Interviewer: The target is a SagB-type dehydrogenase family enzyme from Nocardia.

Target sequence: MRRRTVRDFAERPITAEAAGQLLWAAQGLVDGEHRTTPSAGGLYPLSVALTAGNVDGISPGVYHYEPTAHRLLCRSDEDPRGALRDAAIDDQPWLATAPAVLVLTADIDRATDHFADQPPHGRRGERYAYIETGHAAQNVYLQATALGLGTVLVGGFDETRLVTTIPALCPAGHRPTALLPVGHPAGPRSGGSPLDGR

Starting nanobody sequence: QVQLQESGGGSVQAGGSLTLSCAASGYSNIINVIGWFRQAPGKENEGVAAILSFGGSTTYADSVKGRFTISRDNAKDTVYLRMNSLKPEDTAIYYCASLGLFNRLSKEPDYWGQGTQVTVSS

Structure prediction before any mutation:
């Protein structure tokens, strides 16, 4: 069974418009009050950052998405792809080649405090934040598929190394919960070795 | 804090040209779509043209395609609307507006300028 090549993304850029649609799918504002991803108690502890490496209309850098204005705020002008690969676990070499990575983050302490007096004994808020991360990631996957783009949820990363290597990545008080590299799927595989290195 | 300030309006005869400017202060670190809208007396706002603030992707209303050009000068943080072959029906107050990341001329903008009058006489 073939799942992916090691190099999953073409070198072709994605557009700023596509990035905007993916960001909206993750955390967009729907009726002036709610977001595209549901949130327990209407708390909305999640945010999304964009690490742009090869996005037409967006210079390389680290950006924070603002749902209320549907816009990006630049937090760093350094290309983050090498740092993302360095922070990721060894089986994720494609993070450096993706044209963009959506980074889901959460204010875990705020979520924990909001639900602190409910079972399971101070951990319900954290549980909800990770469940909501899964909802947001699925919305991004569906939107990427509709745009002809590929993505994957990366939950295996060194959180401390990631935030140390890319200090602009998370809003204050947030921790990264998932990485979603996005891009055009690599072209048809050559007649080479889809299972090499297995 | 972001601010939008229009200038360059005035009176011109049909067939003439004008260039409107939108000073977009506070946008230097923001990726956003900036658009021009217009409102004729007694009518609702109409989207005219939009540009991604750093990327150059542009959209135009059908009524102005081929006559109007939107552009950006990054050094001056200014968005321009060059209007050629003007017609009396182009008479309106023109507004510079912030549109978020989508190029949605039909969507209500999240921030407006003060407006500049364009009058096209027969």
């Amino acid at each position: 069974m073939r799942r992916r090549t090691v190099r999953d993304f073409a070198e072709r850029p994605i557009t700023a418009e596509a990035a905007g649609q993916l960001l909206w799918a993750a955390q967009g504002l729907v009726d002036g009050e709610h977001r595209t991803t549901p949130s327990a108690g209407g708390l909305y502890p999640l945010s999304v950052a964009l690490t742009a490496g090869n996005v037409d209309g967006i210079s390389p850098g680290v950006y924070h998405y603002e749902p209320t204005a549907h816009r990006l705020l630049c937090r760093s002008d350094e290309d983050p792809r090498g740092a993302l690969r360095d922070a990721a676990i060894d089986d994720q070499p494609w993070l450096a080649t993706a044209p963009a990575v959506l980074v889901l983050t959460a204010d875990i302490d705020r979520a924990t405090d909001h639900f602190a007096d409910q079972p399971p004994h101070g951990r319900r808020g954290e549980r909800y934040a990770y469940i909501e991360t899964g909802h947001a990631a699925q919305n991004v996957y569906l939107q990427a598929t509709a745009l002809g783009l590929g993505t994957v949820l990366v939950g295996g990363f060194d959180e401390t190394r990631l935030v140390t290597t890319i200090p602009a990545l998370c809003p204050a008080g947030h921790r990264p919960t998932a990485l979603l590299p996005v891009g055009h799927p690599a072209g048809p595989r050559s007649g080479g070795s889809p299972l090499d290195g297995r | 804090q972001v601010q939008l300030q229009e200038s360059g309006g005035g009176s011109v005869q049909a067939g003439g040209s004008l260039t409107l400017s939108c000073a977009a202060s506070g946008y230097s670190n923001i990726i956003n779509v900036i658009g021009w809208f217009r409102q004729a007396p007694g009518k609702e706002n109409e989207g005219v043209a939009a540009i991604l603030s750093f990327g150059g992707s542009t959209t135009y209303a059908d009524s102005v395609k081929g006559r109007f050009t939107i552009s950006r000068d990054n050094a001056k943080d200014t968005v321009y609307l060059r209007m050629n072959s003007l017609k009396p029906e182009d008479t309106a107050i023109y507004y510079c507006a912030s549109l978020g990341l989508f190029n949605r001329l039909s969507k209500e903008p999240d921030y407006w300028g003060q407006g500049t009058q364009v009058t096209v006489s027969s």

Designer: Every structure and every effect on binding here comes from computation, not experiment.

Interviewer: The first mutant changes the binder's Leu101 to Ser, in CDR3, numbering straight along the chain. What does the leucine touch, and is the swap predicted to make binding less effective?

Designer: The starting design has no reliable docking position, so I can't assign it contacts. And yes, less effective. The small, polar serine leaves the placement just as uncertain, and the start remains the running best.

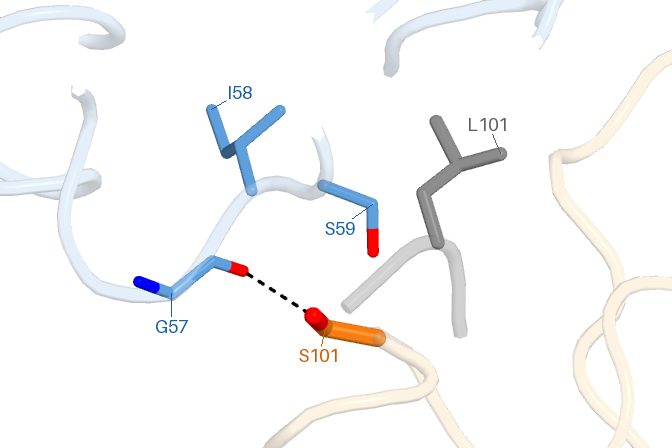
Leu101 to Ser near the target's Gly57, Ile58 and Ser59, with the old side chain gray, the new one orange and target residues blue. Throughout, dashed lines are the polar contacts of just the one model drawn; the text goes by what most predictions agree on, which may be fewer bonds.

Interviewer: Could Leu101 to Glu, at that same unplaced position, cost the binder some grip?

Designer: Yes, the predicted grip loosens. Glutamate puts a negative charge where a hydrophobic side chain was, but with no settled pose I can't say what it meets.

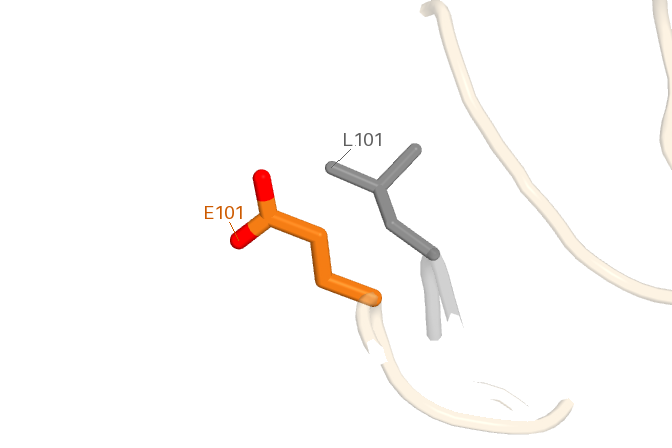
Leu101 to Glu, with no target residue close enough to draw.

Interviewer: In the binder's CDR2, take Leu52 to Arg with Gly55 to Pro, neither with known contacts. If those were the only differences from the running best, would binding remain the same?

Designer: No, it is predicted to decrease, and the pose stays unresolved. Arginine adds charge and proline restricts the backbone, but I can't separate their effects.

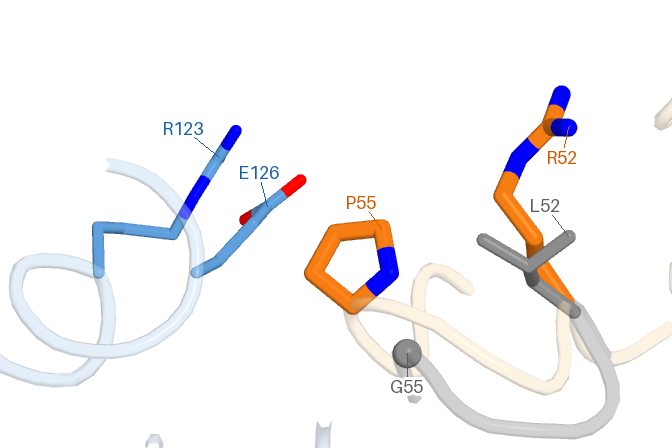
Leu52 to Arg and Gly55 to Pro, with the target's Arg123 and Glu126.

Interviewer: The binder's Ile31, in CDR1, also has no established partner. Would you keep an Ile31 to Leu mutant or drop it?

Designer: Drop it; predicted binding suffers. The swap only moves a branch along the side chain, so shape may matter here, though there is no trustworthy complex to show how.

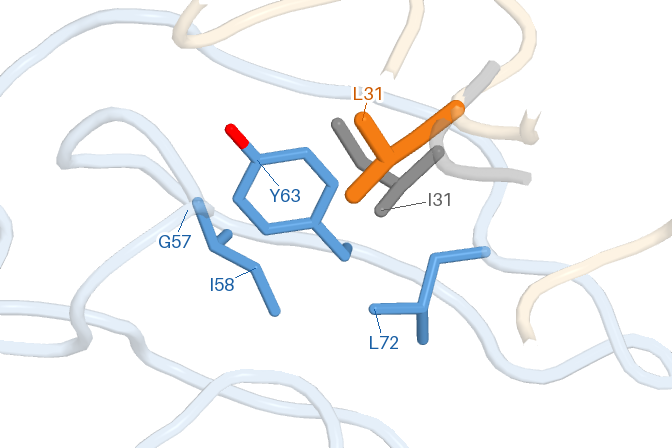
Ile31 to Leu, with the target's Gly57, Ile58, Tyr63 and Leu72.

Interviewer: Nearby is the binder's Asn29, likewise unplaced. Is Asn29 to Phe an improvement or a regression?

Designer: A predicted regression. Trading a small amide for an aromatic ring yields no definite pose, so contacts offer no explanation.

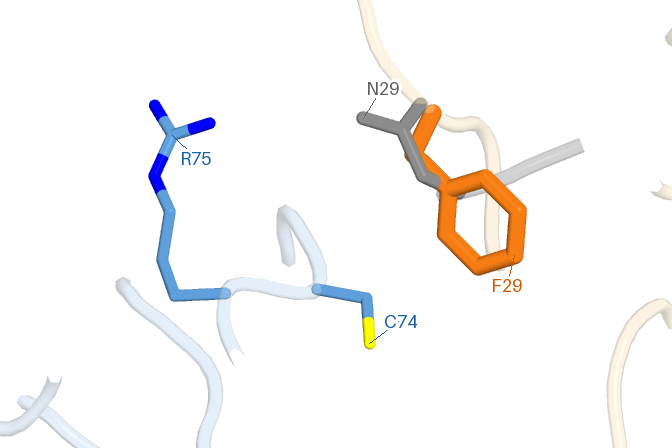
Asn29 to Phe, with the target's Cys74 and Arg75.

Interviewer: Quick question: does Gly100 to Ser, at another CDR3 position without defined contacts, make the binder bind better?

Designer: No, it is expected to bind worse, and the docking is still uncertain. Glycine allows backbone bends that serine disfavors, which could matter in this loop.

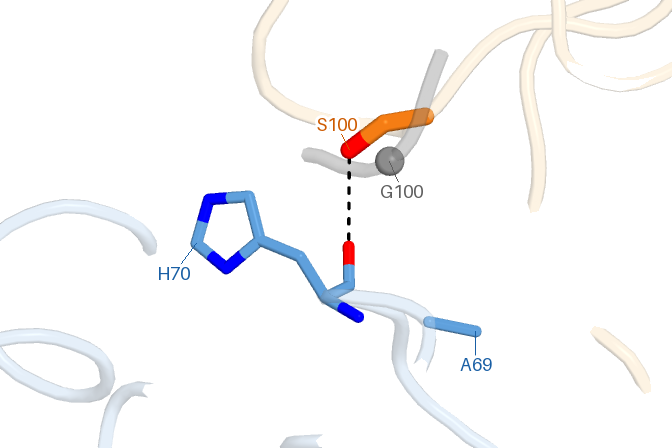
Gly100 to Ser, with the target's Ala69 and His70.

Interviewer: Back to two unplaced binder positions: does Gly55 to Ala together with Leu101 to Gly render it less effective?

Designer: Yes, less effective in the prediction, again without a clear pose. One swap adds a methyl group and the other removes a whole side chain; either or both could be responsible.

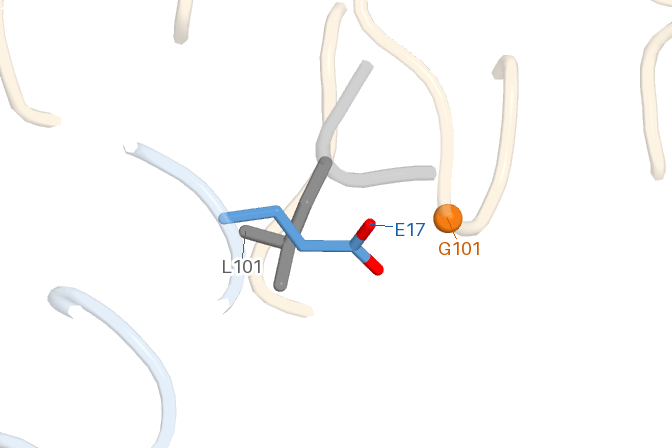
Leu101 to Gly, with the target's Glu17.

Interviewer: The binder's Phe102, in CDR3, has no assignable contacts either. Could Phe102 to Asn cost some grip?

Designer: No, the predicted grip tightens, and this becomes the running best. The binder now takes a definite position. Asn102 only grazes the target's His70, but its neighbor Leu101 rests against the target's Gly20, His70, Arg71 and Leu72 and forms a backbone hydrogen bond with His70. Since the asparagine does so little directly, I infer that losing the bulky ring may let the loop settle.

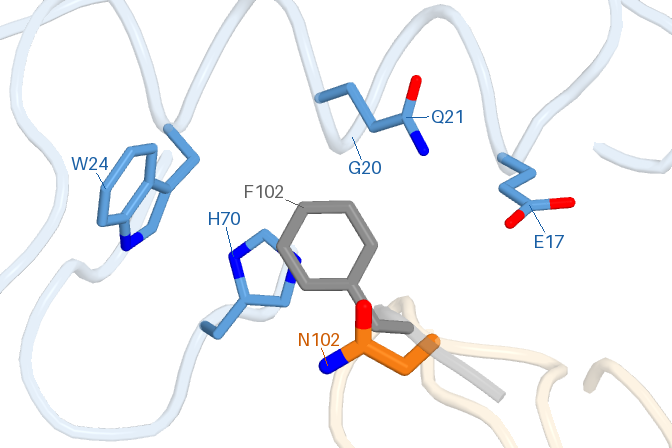
Phe102 to Asn, with the target's Glu17, Gly20, Gln21, Trp24 and His70.

Interviewer: So the binder's Leu101 now lies between a target helix and strand. If Leu101 to Asp were the only difference from the running best, would binding remain the same?

Designer: No, predicted binding falls sharply and the pose is no longer dependable. Aspartate probably fills the space poorly, and burying its charge beside the target's Leu72 would be costly.

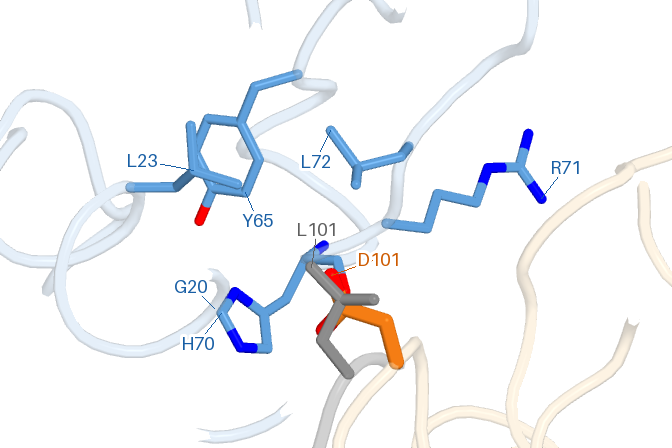
Leu101 to Asp, with the target's Gly20, His70, Arg71 and Leu72.

Interviewer: Leu101 to Ile replaces that same leucine against the target's Gly20 and the His70 strand. Keep it or drop it?

Designer: Drop this mutant; predicted binding suffers badly, and no clear placement survives. Being hydrophobic is apparently not enough. Isoleucine branches closer to the backbone, which may not suit the loop in this particular sequence.

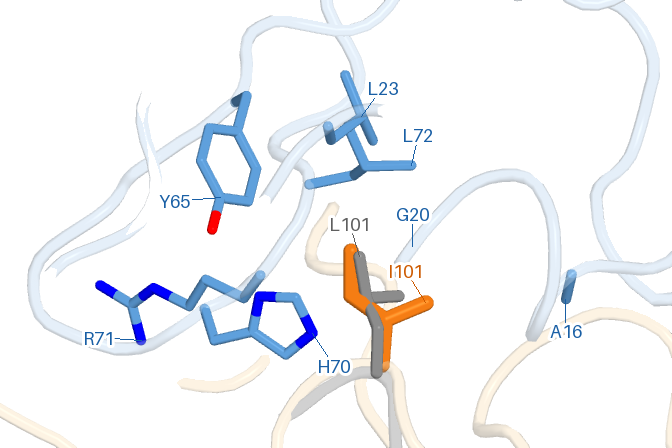
Leu101 to Ile, with the target's Ala16, Gly20, His70, Arg71 and Leu72.

Interviewer: Now Leu101 to Ile comes with Lys107 to Thr, also in the binder's CDR3. The leucine has the contacts you described, while the lysine makes no lasting contact with the target. Improvement or regression?

Designer: A predicted improvement, and both swaps enter the running best. Ile101 keeps the backbone hydrogen bond to the target's His70 and packs against His70, Arg71 and Leu72. It no longer lies on Gly20, but the binder's Asn102 now does, and also hydrogen bonds to the backbone of the target's Glu17 and Gln21.

Thr107 is all that separates this mutant from the previous one, so it makes the difference when isoleucine is present. Yet it has no persistent target contact either. It may act through the loop's shape or charge, and I can't say what it would do alone.

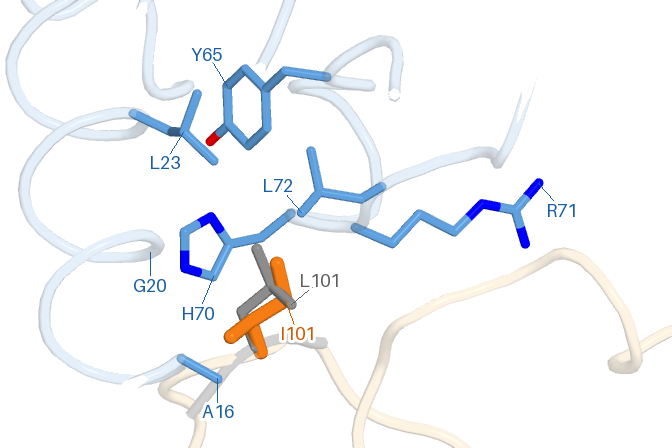
Leu101 to Ile, shown with the target's Ala16, Gly20, His70, Arg71 and Leu72.

Interviewer: Take the binder's Ile30 to Leu with Phe54 to Arg. What do the old residues touch?

Designer: Ile30, in CDR1, sits against the target's Arg71 and Leu73. Phe54, in CDR2, just brushes the target's Gly57.

Interviewer: Does the pair make it bind better?

Designer: No, the prediction is much worse, with no credible pose. Leucine might fit the strand less well, or arginine might be unwelcome; this mutant alone can't tell us.

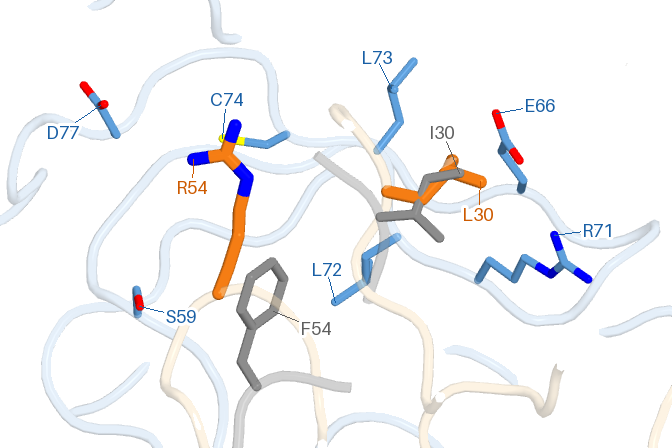
Ile30 to Leu and Phe54 to Arg, with the target's Ser59, Arg71, Leu73 and Asp77.

Interviewer: The binder's Asn102 engages the target helix at Glu17, Gly20 and Gln21. Is that all, and does Asn102 to Val render the binder less effective?

Designer: It also packs against the target's His70 and hydrogen bonds to it. And yes, far less effective by prediction, with the docking now uncertain. Valine is similar in size, but its side chain cannot form hydrogen bonds. Together with the phenylalanine result, that suggests this spot prefers a compact polar group.

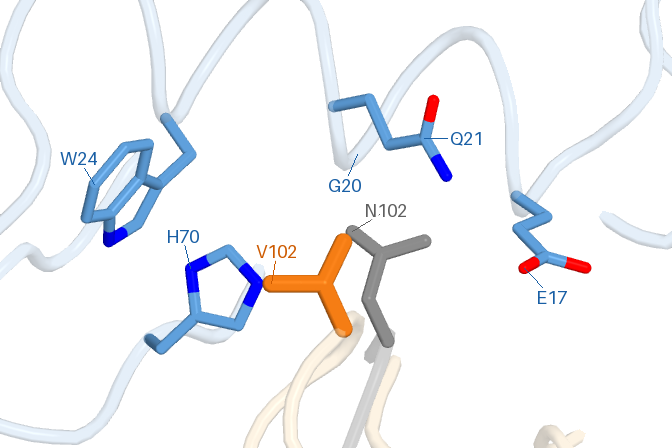
Asn102 to Val, with the target's Glu17, Gly20, Gln21, Trp24 and His70.

Interviewer: Next door, the binder's Ile101 lies along the target's His70, Arg71 and Leu72. Could Ile101 to Asn cost some grip?

Designer: Yes, the modelled grip loosens greatly, and the pose becomes unreliable. Asparagine could still make the backbone hydrogen bond in principle, so the likelier loss is the nonpolar packing that supports it. The amide that suits position 102 seems out of place one residue earlier.

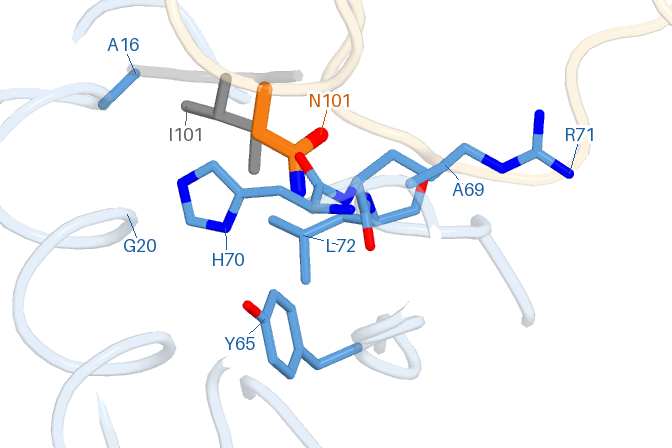
Ile101 to Asn, with the target's Gly20, Tyr65, His70, Arg71 and Leu72.

Interviewer: Return to the binder's Phe54, with its glancing touch on the target's Gly57. If Phe54 to Arg were the only difference from the running best, would binding remain the same?

Designer: No, it is predicted to increase, making this the running best. Arg54 forms a salt bridge with Asp77 in a target loop. A long, positively charged side chain plausibly turns an almost idle position into a useful one. It also points to Ile30 to Leu as the trouble in the earlier pair.

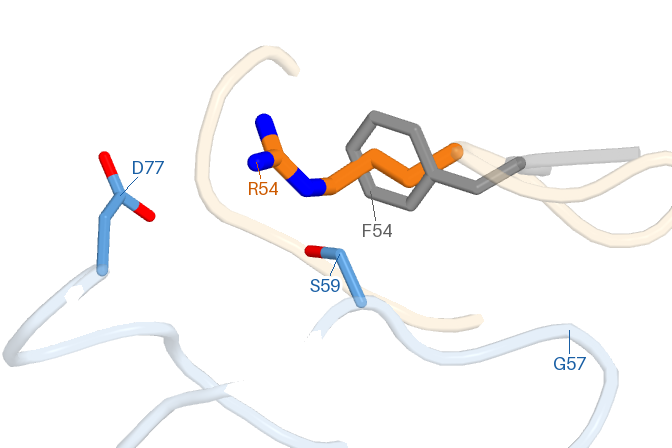
Phe54 to Arg, with the target's Gly57, Ser59 and Asp77.

Interviewer: Combine Ile30 to Leu with Asn102 to Val. The binder's isoleucine contacts the target's Arg71 and Leu73, and its asparagine links the helix to His70. Keep or drop?

Designer: Drop it; predicted binding suffers heavily, and I can't place the binder with any confidence. The valine swap was already very damaging alone, so this says little more about Leu30. The new salt bridge apparently can't make up for the pair.

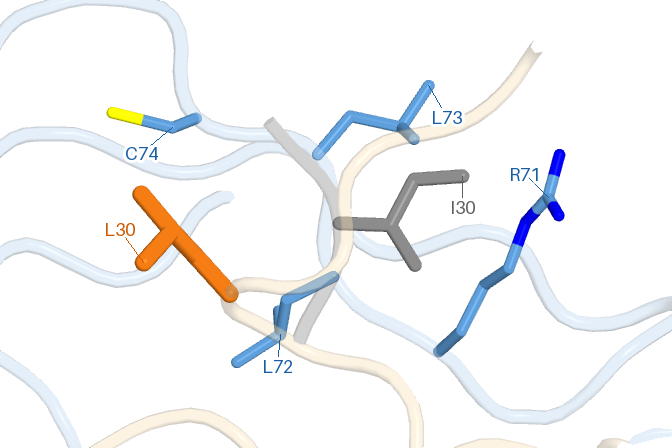
Ile30 to Leu, with the target's Arg71, Leu72, Leu73 and Cys74.

Interviewer: What about the binder's Ser57 to Pro, in CDR2? The serine has no sustained target contact. Improvement or regression?

Designer: Neither; it is predicted to perform about on par, and the running best keeps its serine. Proline makes no regular contact either, so this position seems to lie outside the interface and to tolerate a stiffer backbone.

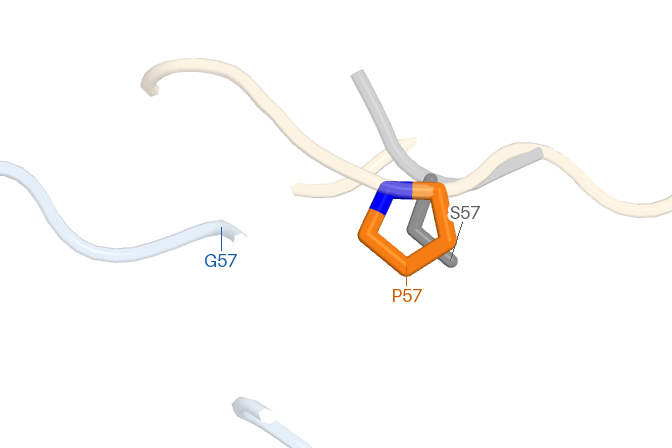
The binder's Ser57 to Pro, with the target's Gly57.

Interviewer: Which design comes out best overall?

Designer: The one carrying Phe54 to Arg, Leu101 to Ile, Phe102 to Asn and Lys107 to Thr. It is predicted to bind far better than the start, though confidence in its interface is only moderate.

Final sequence: QVQLQESGGGSVQAGGSLTLSCAASGYSNIINVIGWFRQAPGKENEGVAAILSRGGSTTYADSVKGRFTISRDNAKDTVYLRMNSLKPEDTAIYYCASLGINNRLSTEPDYWGQGTQVTVSS

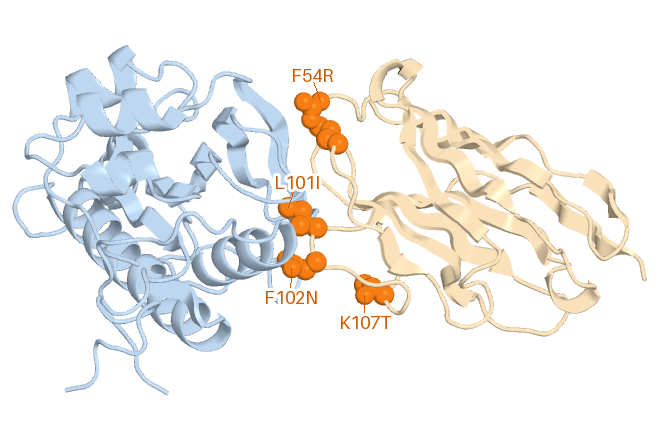
The whole final complex, with the target pale blue, the binder pale orange and side chains that differ from the start as orange spheres.

Interviewer: So what does this target want from a binder?

Designer: The predictions favor a binder that follows the target strand from His70 to Cys74. The binder's Ile101, Ile31 and Asn29 make backbone hydrogen bonds with the target's His70, Leu72 and Cys74, respectively. Hydrophobic side chains pack around them: Ile101 against His70, Arg71 and Leu72, Ile30 against Arg71 and Leu73, and Ile31 against Ile58, Tyr63 and Leu72. The binder's Leu52 rests on the target's Gly57.

Beside that core, they favor polar partners. The binder's compact Asn102 hydrogen bonds to the target's helix backbone and His70, while its Arg54 and Arg104 form salt bridges with the target's Asp77 and Glu17, respectively.

They disfavor polar or charged side chains at binder position 101, valine or phenylalanine at 102, and leucine in place of Ile31 or, probably, Ile30. Even a conservative swap can depend on the rest of its loop: Ile101 is favored here only alongside Thr107, which has no lasting hold on the target itself.